Mutating an antibody Fv against an MTH1187 family thiamine-binding protein

An arginine near the end of a target helix lies between the two chains of this antibody, touched by loops from both. The target is an MTH1187 family thiamine-binding protein from the TACK group, and the surface around that arginine is rich in lysine and glutamate.

Target sequence: MTVVADLSIMPVGEGTSLSKYVKRAVEELKRFGLKVDVGAMSTSVEAETTEEIFKAFEKAKEALFEMGAKRVYMVIKIDERRDKPISIESKKSAVLK

Starting Fv: VH: QVQLLESGAELARPGASVKLSCKASGYDFTNSDMQWVRQRPGQGLEWIGAIMVFSDTKRYSQKFKGKATLTADTSSSTASMQLSSLASEDSAVYYCARLGYSKSYWGQGTSVTVSS VL: DIQMTQSPSSLSASLGGKVTITCKANQDIRKDVAWYQHKPGKGPRLLIYYASKLRSGISSRFSGSGSGRDYSFSISNLEPEDAATYYCLQNYREPGTFGGGTKLEIK

In silico complex, binder last:
Amino acid sequence: MTVVADLSIMPVGEGTSLSKYVKRAVEELKRFGLKVDVGAMSTSVEAETTEEIFKAFEKAKEALFEMGAKRVYMVIKIDERRDKPISIESKKSAVLK
Amino acid sequence: QVQLLESGAELARPGASVKLSCKASGYDFTNSDMQWVRQRPGQGLEWIGAIMVFSDTKRYSQKFKGKATLTADTSSSTASMQLSSLASEDSAVYYCARLGYSKSYWGQGTSVTVSS
Amino acid sequence: DIQMTQSPSSLSASLGGKVTITCKANQDIRKDVAWYQHKPGKGPRLLIYYASKLRSGISSRFSGSGSGRDYSFSISNLEPEDAATYYCLQNYREPGTFGGGTKLEIK
Repeated sequence: MTVVADLSIMPVGEGTSLSKYVKRAVEELKRFGLKVDVGAMSTSVEAETTEEIFKAFEKAKEALFEMGAKRVYMVIKIDERRDKPISIESKKSAVLK
Repeated sequence: QVQLLESGAELARPGASVKLSCKASGYDFTNSDMQWVRQRPGQGLEWIGAIMVFSDTKRYSQKFKGKATLTADTSSSTASMQLSSLASEDSAVYYCARLGYSKSYWGQGTSVTVSS
Repeated sequence: DIQMTQSPSSLSASLGGKVTITCKANQDIRKDVAWYQHKPGKGPRLLIYYASKLRSGISSRFSGSGSGRDYSFSISNLEPEDAATYYCLQNYREPGTFGGGTKLEIK
């Protein structure tokens, strides 16, 4: 893979219990076909291109609107590497050595 | 290599049930959505439903609610579809598939024949 | 459900020729359409995704285009192995829906 990204996503104005929205977003990312790793503060994904990332995250956003959200807030971080492969595991492993 | 290996052909009588299986390999089975599609003789492809293995969330086409039941077993990396109350119109080739944005993996198809 | 109207339902063409198949959605699907080749005894094979993107390892004889509700798929320089049934599939909204298919014969 050449791209690793993070998504933090939440509806605005839907109260304090947000896990159902995060669960639905994770489901949409998996349905899109990305490898997904759910973390404490965000969800990490792997893709071959940033275009895939943006398409997948758009689908996750639309899913929250379909659940009845009126406003959705997203924070996205993207790391693209063209000199060697990266993965969620390789990034974690590099820190833990 | 991603592989989806479907169970063998089924011959059933009207009113019976069959269970089709789809064994996945070459990827993390829990990090996927497994979809089911059929093709009746002389007809096109029909979406039946999908199971999100991660959350055990199941979705069905309206036509197949009550007809199809989807399950997944993570210990064996196997998705299954049970078809109940079989009728002649259920005779078809049934596919499991992992459908993504730029990648697509399909089983070889399982033939189900319902005859009296 | 999003309806996909595919035409023609069947098609006959000569080796070396070119064919074009169309799909029309009943609503804007924002290019979220894929094109599949299906031969008997095998699972469908993805050729084109997101309306115009060629899947890695697929011949550039295959192409796709379109936007909004209207999409087309073409095969140039036809070869004998192109004889198959071709389907469009929309991925914009669940459930994904297939076009009715186009059976291509090479004469």

All structures and binding outcomes here are computer predictions, not measurements. Residues marked HC (heavy chain) or LC (light chain) belong to the antibody, and other numbered residues belong to the target. Numbering is sequential along each chain. Every variant is made from the current lead, initially the starting Fv.

Variant 1. LC Lys53 to Tyr replaces a CDR-L2 lysine that rests against Glu51 in a salt bridge. Predicted binding under this mutation is impaired. The tyrosine only grazes Glu51 and Lys55, and HC Tyr101 loses contact with Glu52. The ring apparently offers little in exchange for the charge pair.

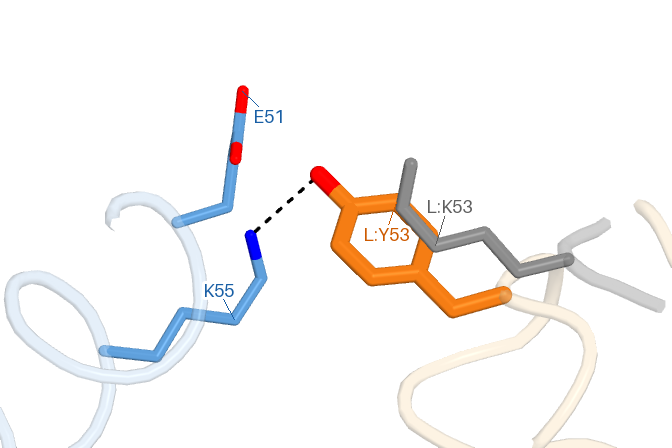
LC Lys53 to Tyr, with the old side chain in gray, the new one in orange, and target Glu51 and Lys55 in blue. Only one of the repeated predictions is pictured each time, with dashes for its possible hydrogen bonds; the text counts only contacts that most of the models share.

Variant 2. LC Arg93 to Glu reverses a CDR-L3 charge that pairs with Glu66. This form is predicted to perform worse than the current lead. The glutamate finds no lasting partner, probably because it brings an acid to an already acidic patch.

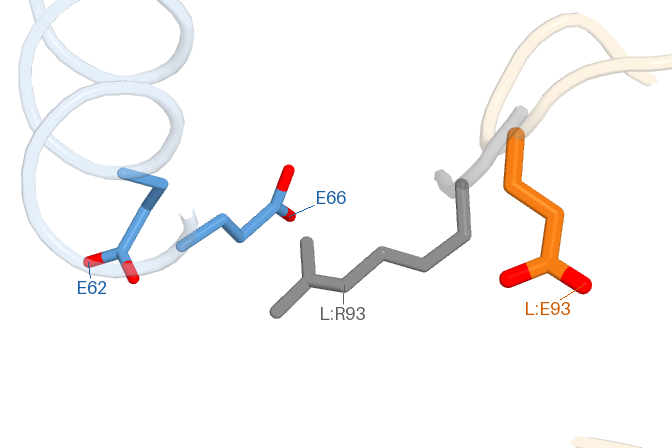
LC Arg93 to Glu, with target Glu62 and Glu66.

Variant 3. LC Asn91 to Trp and LC Gly96 to Pro both alter CDR-L3. The asparagine's backbone hydrogen-bonds to Lys59, while the glycine has no regular target contact. Together they leave computed binding about the same, and neither is kept. The tryptophan retains the backbone bond and reaches Arg31, and the proline stays uninvolved. HC Met52 loses Lys30 and Arg31, and HC Ser55 its bond to Glu27, which may cancel any gain.

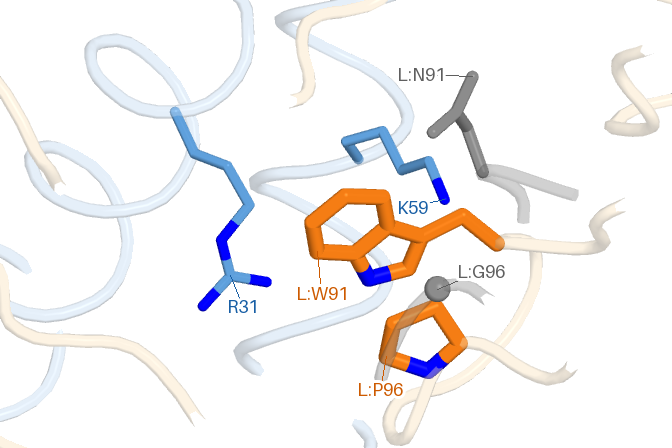
LC Asn91 to Trp and LC Gly96 to Pro, with target Arg31 and Lys59.

Variant 4. HC Asn31 to Tyr accompanies LC Arg93 to Glu. The CDR-H1 asparagine hydrogen-bonds to Lys30 and the backbone of Leu34 and Val36, and the arginine pairs with Glu66. Relative to the current lead, the mutations make the Fv a poorer predicted binder. It docks differently, with the tyrosine against Lys23 and Glu27 and the glutamate unpaired. Since the charge reversal is harmful alone, the tyrosine's share is uncertain.

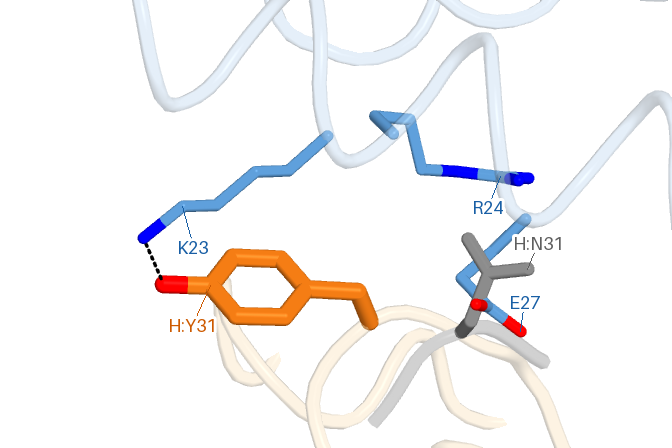
HC Asn31 to Tyr, with target Lys23, Arg24 and Glu27 and the old binder overlaid on the new pose.

Variant 5. HC Ser55 to Asn and LC Asp32 to Leu change a CDR-H2 serine bonded to Glu27 and a CDR-L1 aspartate paired with Lys59. Against the current lead, this variant loses on predicted affinity. Asparagine keeps the hydrogen bond, but leucine merely lies against Lys59, which also loses its bond to LC Asn91. The missing salt bridge is a plausible cause, though packing around Arg31 also thins.

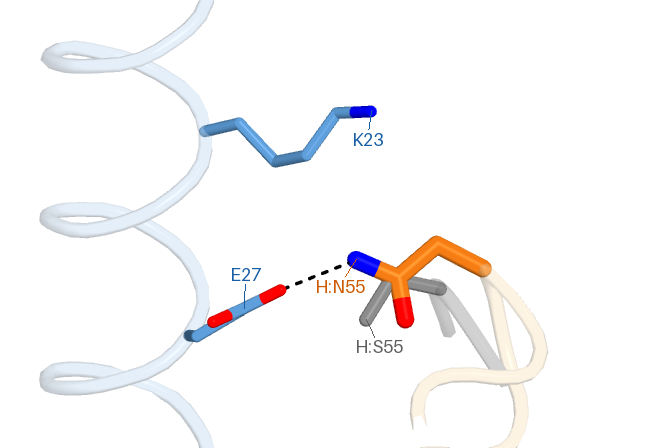
HC Ser55 to Asn, with target Lys23 and Glu27.

Variant 6. HC Tyr101 to Thr is combined with LC Glu94 to Lys. The CDR-H3 tyrosine makes a backbone-to-backbone hydrogen bond with Phe32 and lies against Phe32, Glu52 and Lys55. The CDR-L3 glutamate pairs with Arg31. Modelled binding under these mutations is severely impaired. No reliable docking emerges, so the explanation is tentative: threonine lacks the ring's broad surface, and lysine may repel Arg31.

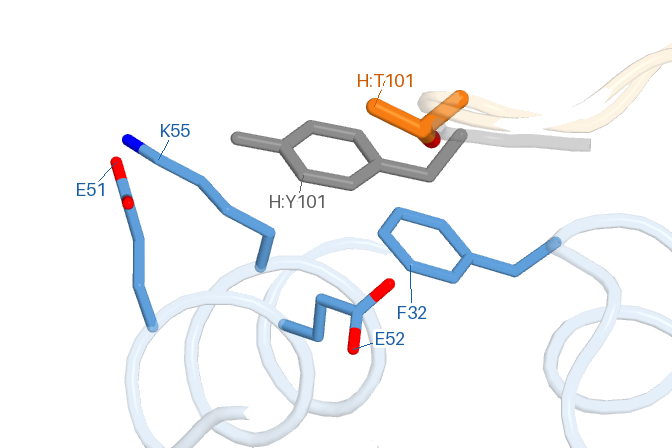
HC Tyr101 to Thr, overlaid on the earlier pose, with target Phe32, Glu51, Glu52 and Lys55.

Variant 7. HC Phe54 to Leu and LC Arg93 to Tyr replace a CDR-H2 ring lying on Val26 and Lys30 and the partner of Glu66. This form is expected to perform far worse than the current lead. Its placement on the target is uncertain. Reduced packing and loss of the charge pair could both contribute.

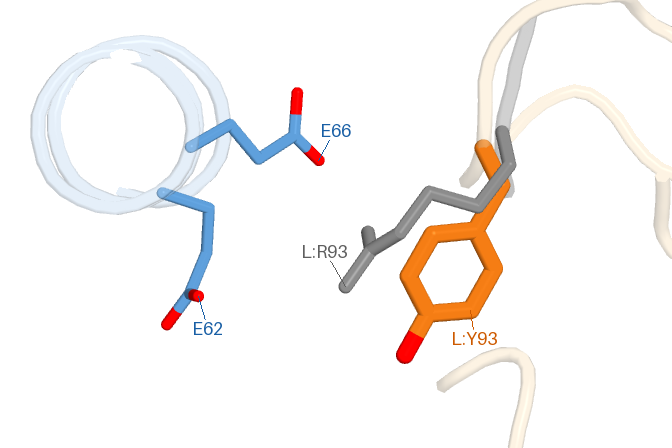
LC Arg93 to Tyr, with target Glu62 and Glu66.

Variant 8. HC Phe54 to Leu and HC Tyr101 to Phe change the ring on Val26 and Lys30 and the ring on Phe32, Glu52 and Lys55. In this binder, the pair sharply reduces predicted binding. There is no dependable structure to inspect, but leucine may cover the helix less well than an aromatic ring.

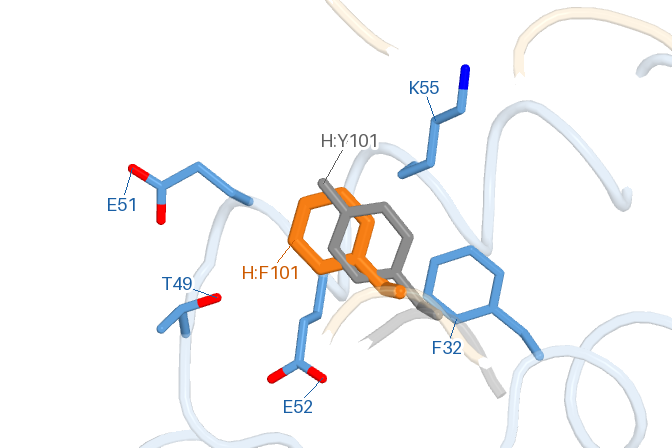
HC Tyr101 to Phe, with target Phe32, Thr49, Glu51, Glu52 and Lys55.

Variant 9. HC Tyr101 to Phe, alone, removes the hydroxyl from the ring beside Phe32, Glu52 and Lys55. It makes a roughly equivalent predicted binder, and the current lead stands. The backbone bond and packing persist, so the hydroxyl seems dispensable here. This implicates the leucine in variant 8.

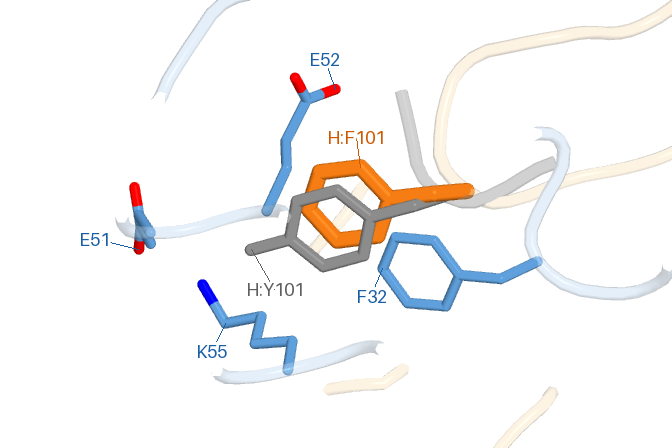
HC Tyr101 to Phe, with target Phe32, Glu51, Glu52 and Lys55.

Variant 10. HC Ser55 to Arg, at the serine bonded to Glu27, joins HC Tyr101 to Phe, at the ring beside Phe32. The variant loses heavily on computed affinity and cannot be placed with confidence. Because the phenylalanine is tolerated alone, suspicion falls on the arginine, which may be too bulky or too close to Lys23.

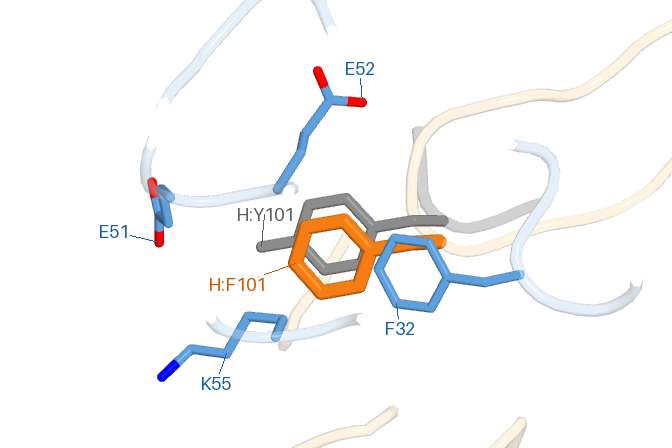
HC Tyr101 to Phe, shown beside target Phe32, Glu51, Glu52 and Lys55.

Variant 11. HC Phe54 to Trp enlarges the ring on Val26 and Lys30, while LC Lys53 to Tyr replaces the partner of Glu51. Predicted binding is improved, and this variant becomes the current lead. Tryptophan spans Lys23, Val26, Glu27 and Lys30, and the tyrosine now touches and hydrogen-bonds to Glu51. As the tyrosine alone is unfavorable, the gain probably comes from the indole covering the hydrocarbon stems of charged side chains.

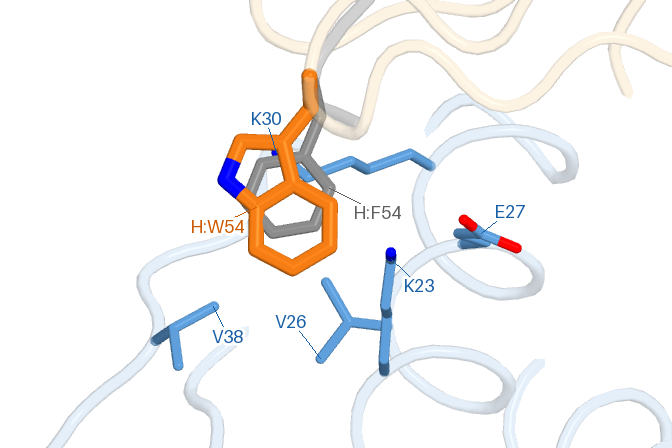
HC Phe54 to Trp, with target Lys23, Val26, Glu27, Lys30 and Val38.

Variant 12. HC Asn31 to Gln lengthens a residue that, in the current lead, bonds only to Lys30. This form is predicted to perform better and is carried forward. Glutamine keeps that bond, rests against Lys35 and hydrogen-bonds to the Val36 backbone, while the HC Thr30 backbone regains a bond to Lys30. The extra methylene likely lets the amide reach the target's strand.

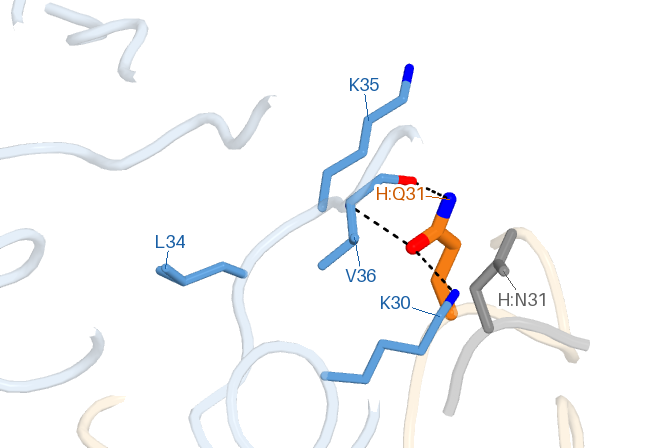
HC Asn31 to Gln, with target Lys30, Leu34, Lys35 and Val36.

Variant 13. HC Thr57 to Ser and LC Glu94 to Leu alter a CDR-H2 threonine bonded to Glu27 and the glutamate paired with Arg31. Together they boost modelled binding, and both enter the current lead. Serine only brushes Glu27, leucine lies against Arg31, and LC Arg30 gains a salt bridge to Glu62. HC Arg59 no longer sits near the like-charged Arg31. Nonpolar packing and eased repulsion may outweigh the lost polar bonds, but neither mutation can be credited separately.

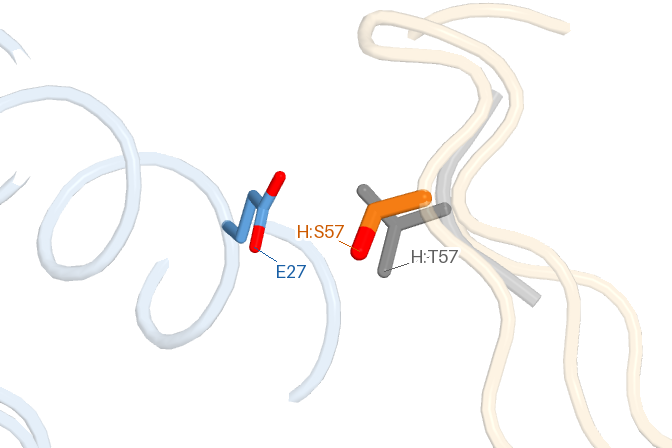
HC Thr57 to Ser, with target Glu27.

Variant 14. HC Ser57 to Gly and HC Tyr101 to Trp change the serine skimming Glu27 and the ring on Phe32 and Lys55. They make the Fv a much poorer predicted binder than the current lead. Both positions keep their contacts, which therefore do not explain the drop. Elsewhere, HC Asp33 loses its salt bridge to Arg31 and HC Met52 parts from Lys30 and Arg31, suggesting an indirect disturbance.

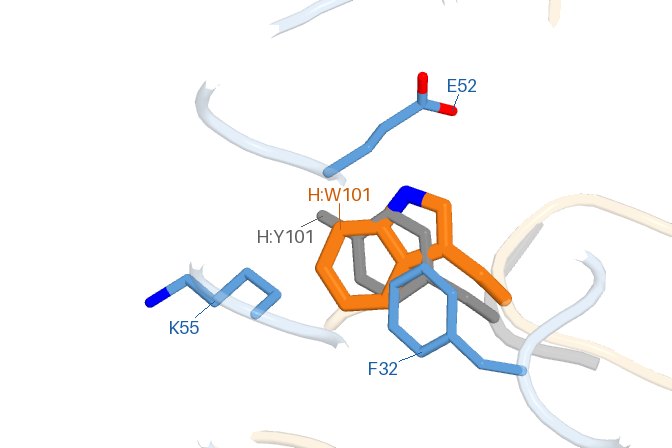
HC Tyr101 to Trp, with target Phe32, Glu52 and Lys55.

Variant 15. HC Ser57 to Asp and HC Tyr101 to Phe revisit the same positions, beside Glu27 and Phe32 respectively. Against the current lead, the variant loses greatly on predicted affinity. Aspartate makes no stable contact, phenylalanine packs but lacks the backbone bond to Phe32, and HC Gln31 releases Lys35 and Val36. Repulsion between the aspartate and Glu27 is plausible, although phenylalanine's tolerance is established only in the starting Fv.

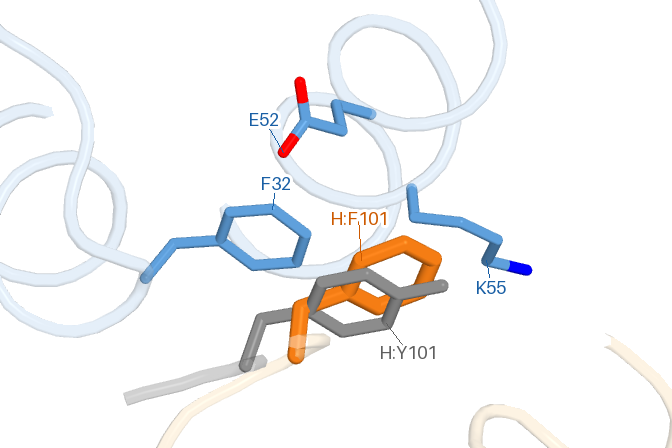
HC Tyr101 to Phe, with target Phe32, Glu52 and Lys55.

Variant 16. LC Tyr53 to Phe and LC Leu94 to Met replace the tyrosine bonded to Glu51 and the leucine against Arg31. Computed binding under these mutations is impaired. Methionine still meets Arg31, but phenylalanine loses hold of Glu51. The missing hydroxyl may be responsible, though the two effects are not separated.

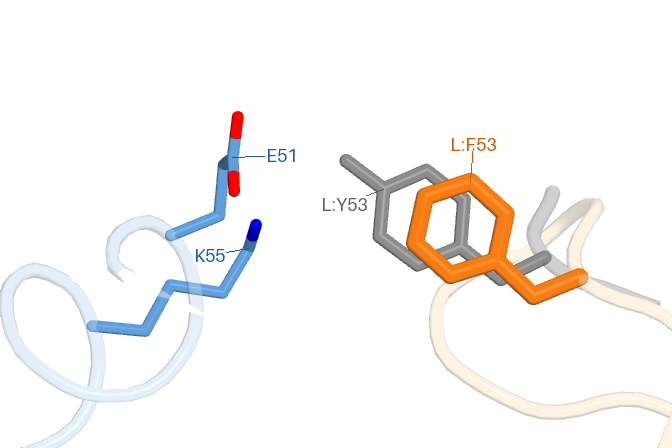
LC Tyr53 to Phe, with target Glu51 and Lys55.

The best design is variant 13, which has a confidently modelled interface and is predicted to bind far better than the starting Fv. It carries HC Asn31 to Gln, HC Phe54 to Trp, HC Thr57 to Ser, LC Lys53 to Tyr and LC Glu94 to Leu.

Final Fv: VH: QVQLLESGAELARPGASVKLSCKASGYDFTQSDMQWVRQRPGQGLEWIGAIMVWSDSKRYSQKFKGKATLTADTSSSTASMQLSSLASEDSAVYYCARLGYSKSYWGQGTSVTVSS VL: DIQMTQSPSSLSASLGGKVTITCKANQDIRKDVAWYQHKPGKGPRLLIYYASYLRSGISSRFSGSGSGRDYSFSISNLEPEDAATYYCLQNYRLPGTFGGGTKLEIK

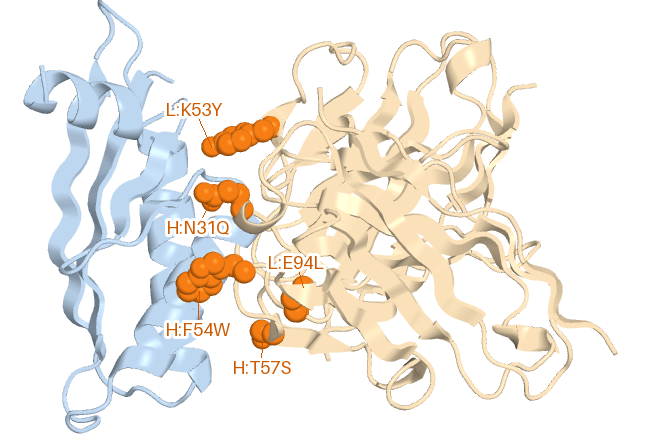
The final complex, with the target in pale blue, the binder in pale orange and the mutated side chains as orange spheres.

Against this target, the predictions favor broad packing over charged helices, supported by specific polar bonds. On the heavy chain, that means a large aromatic at HC 54, a long amide at HC 31 to reach Val36, and tyrosine at HC 101 with its backbone bonded to Phe32, although phenylalanine serves in the starting Fv. Arg31 is best surrounded by HC Asp33, HC Met52 and LC Leu94, the last seen only alongside HC Ser57. On the light chain, the favored design keeps arginine at LC 30 and LC 93 facing glutamates and aspartate at LC 32 facing Lys59, with tyrosine at LC 53 bonding to Glu51 when HC Trp54 is present.

The predictions argue against an acid at LC 93 and, on evidence from paired mutations, against leucine at HC 54 and arginine at HC 55. More tentatively, they disfavor glycine or aspartate at HC 57, threonine or tryptophan at HC 101, and lysine at LC 94.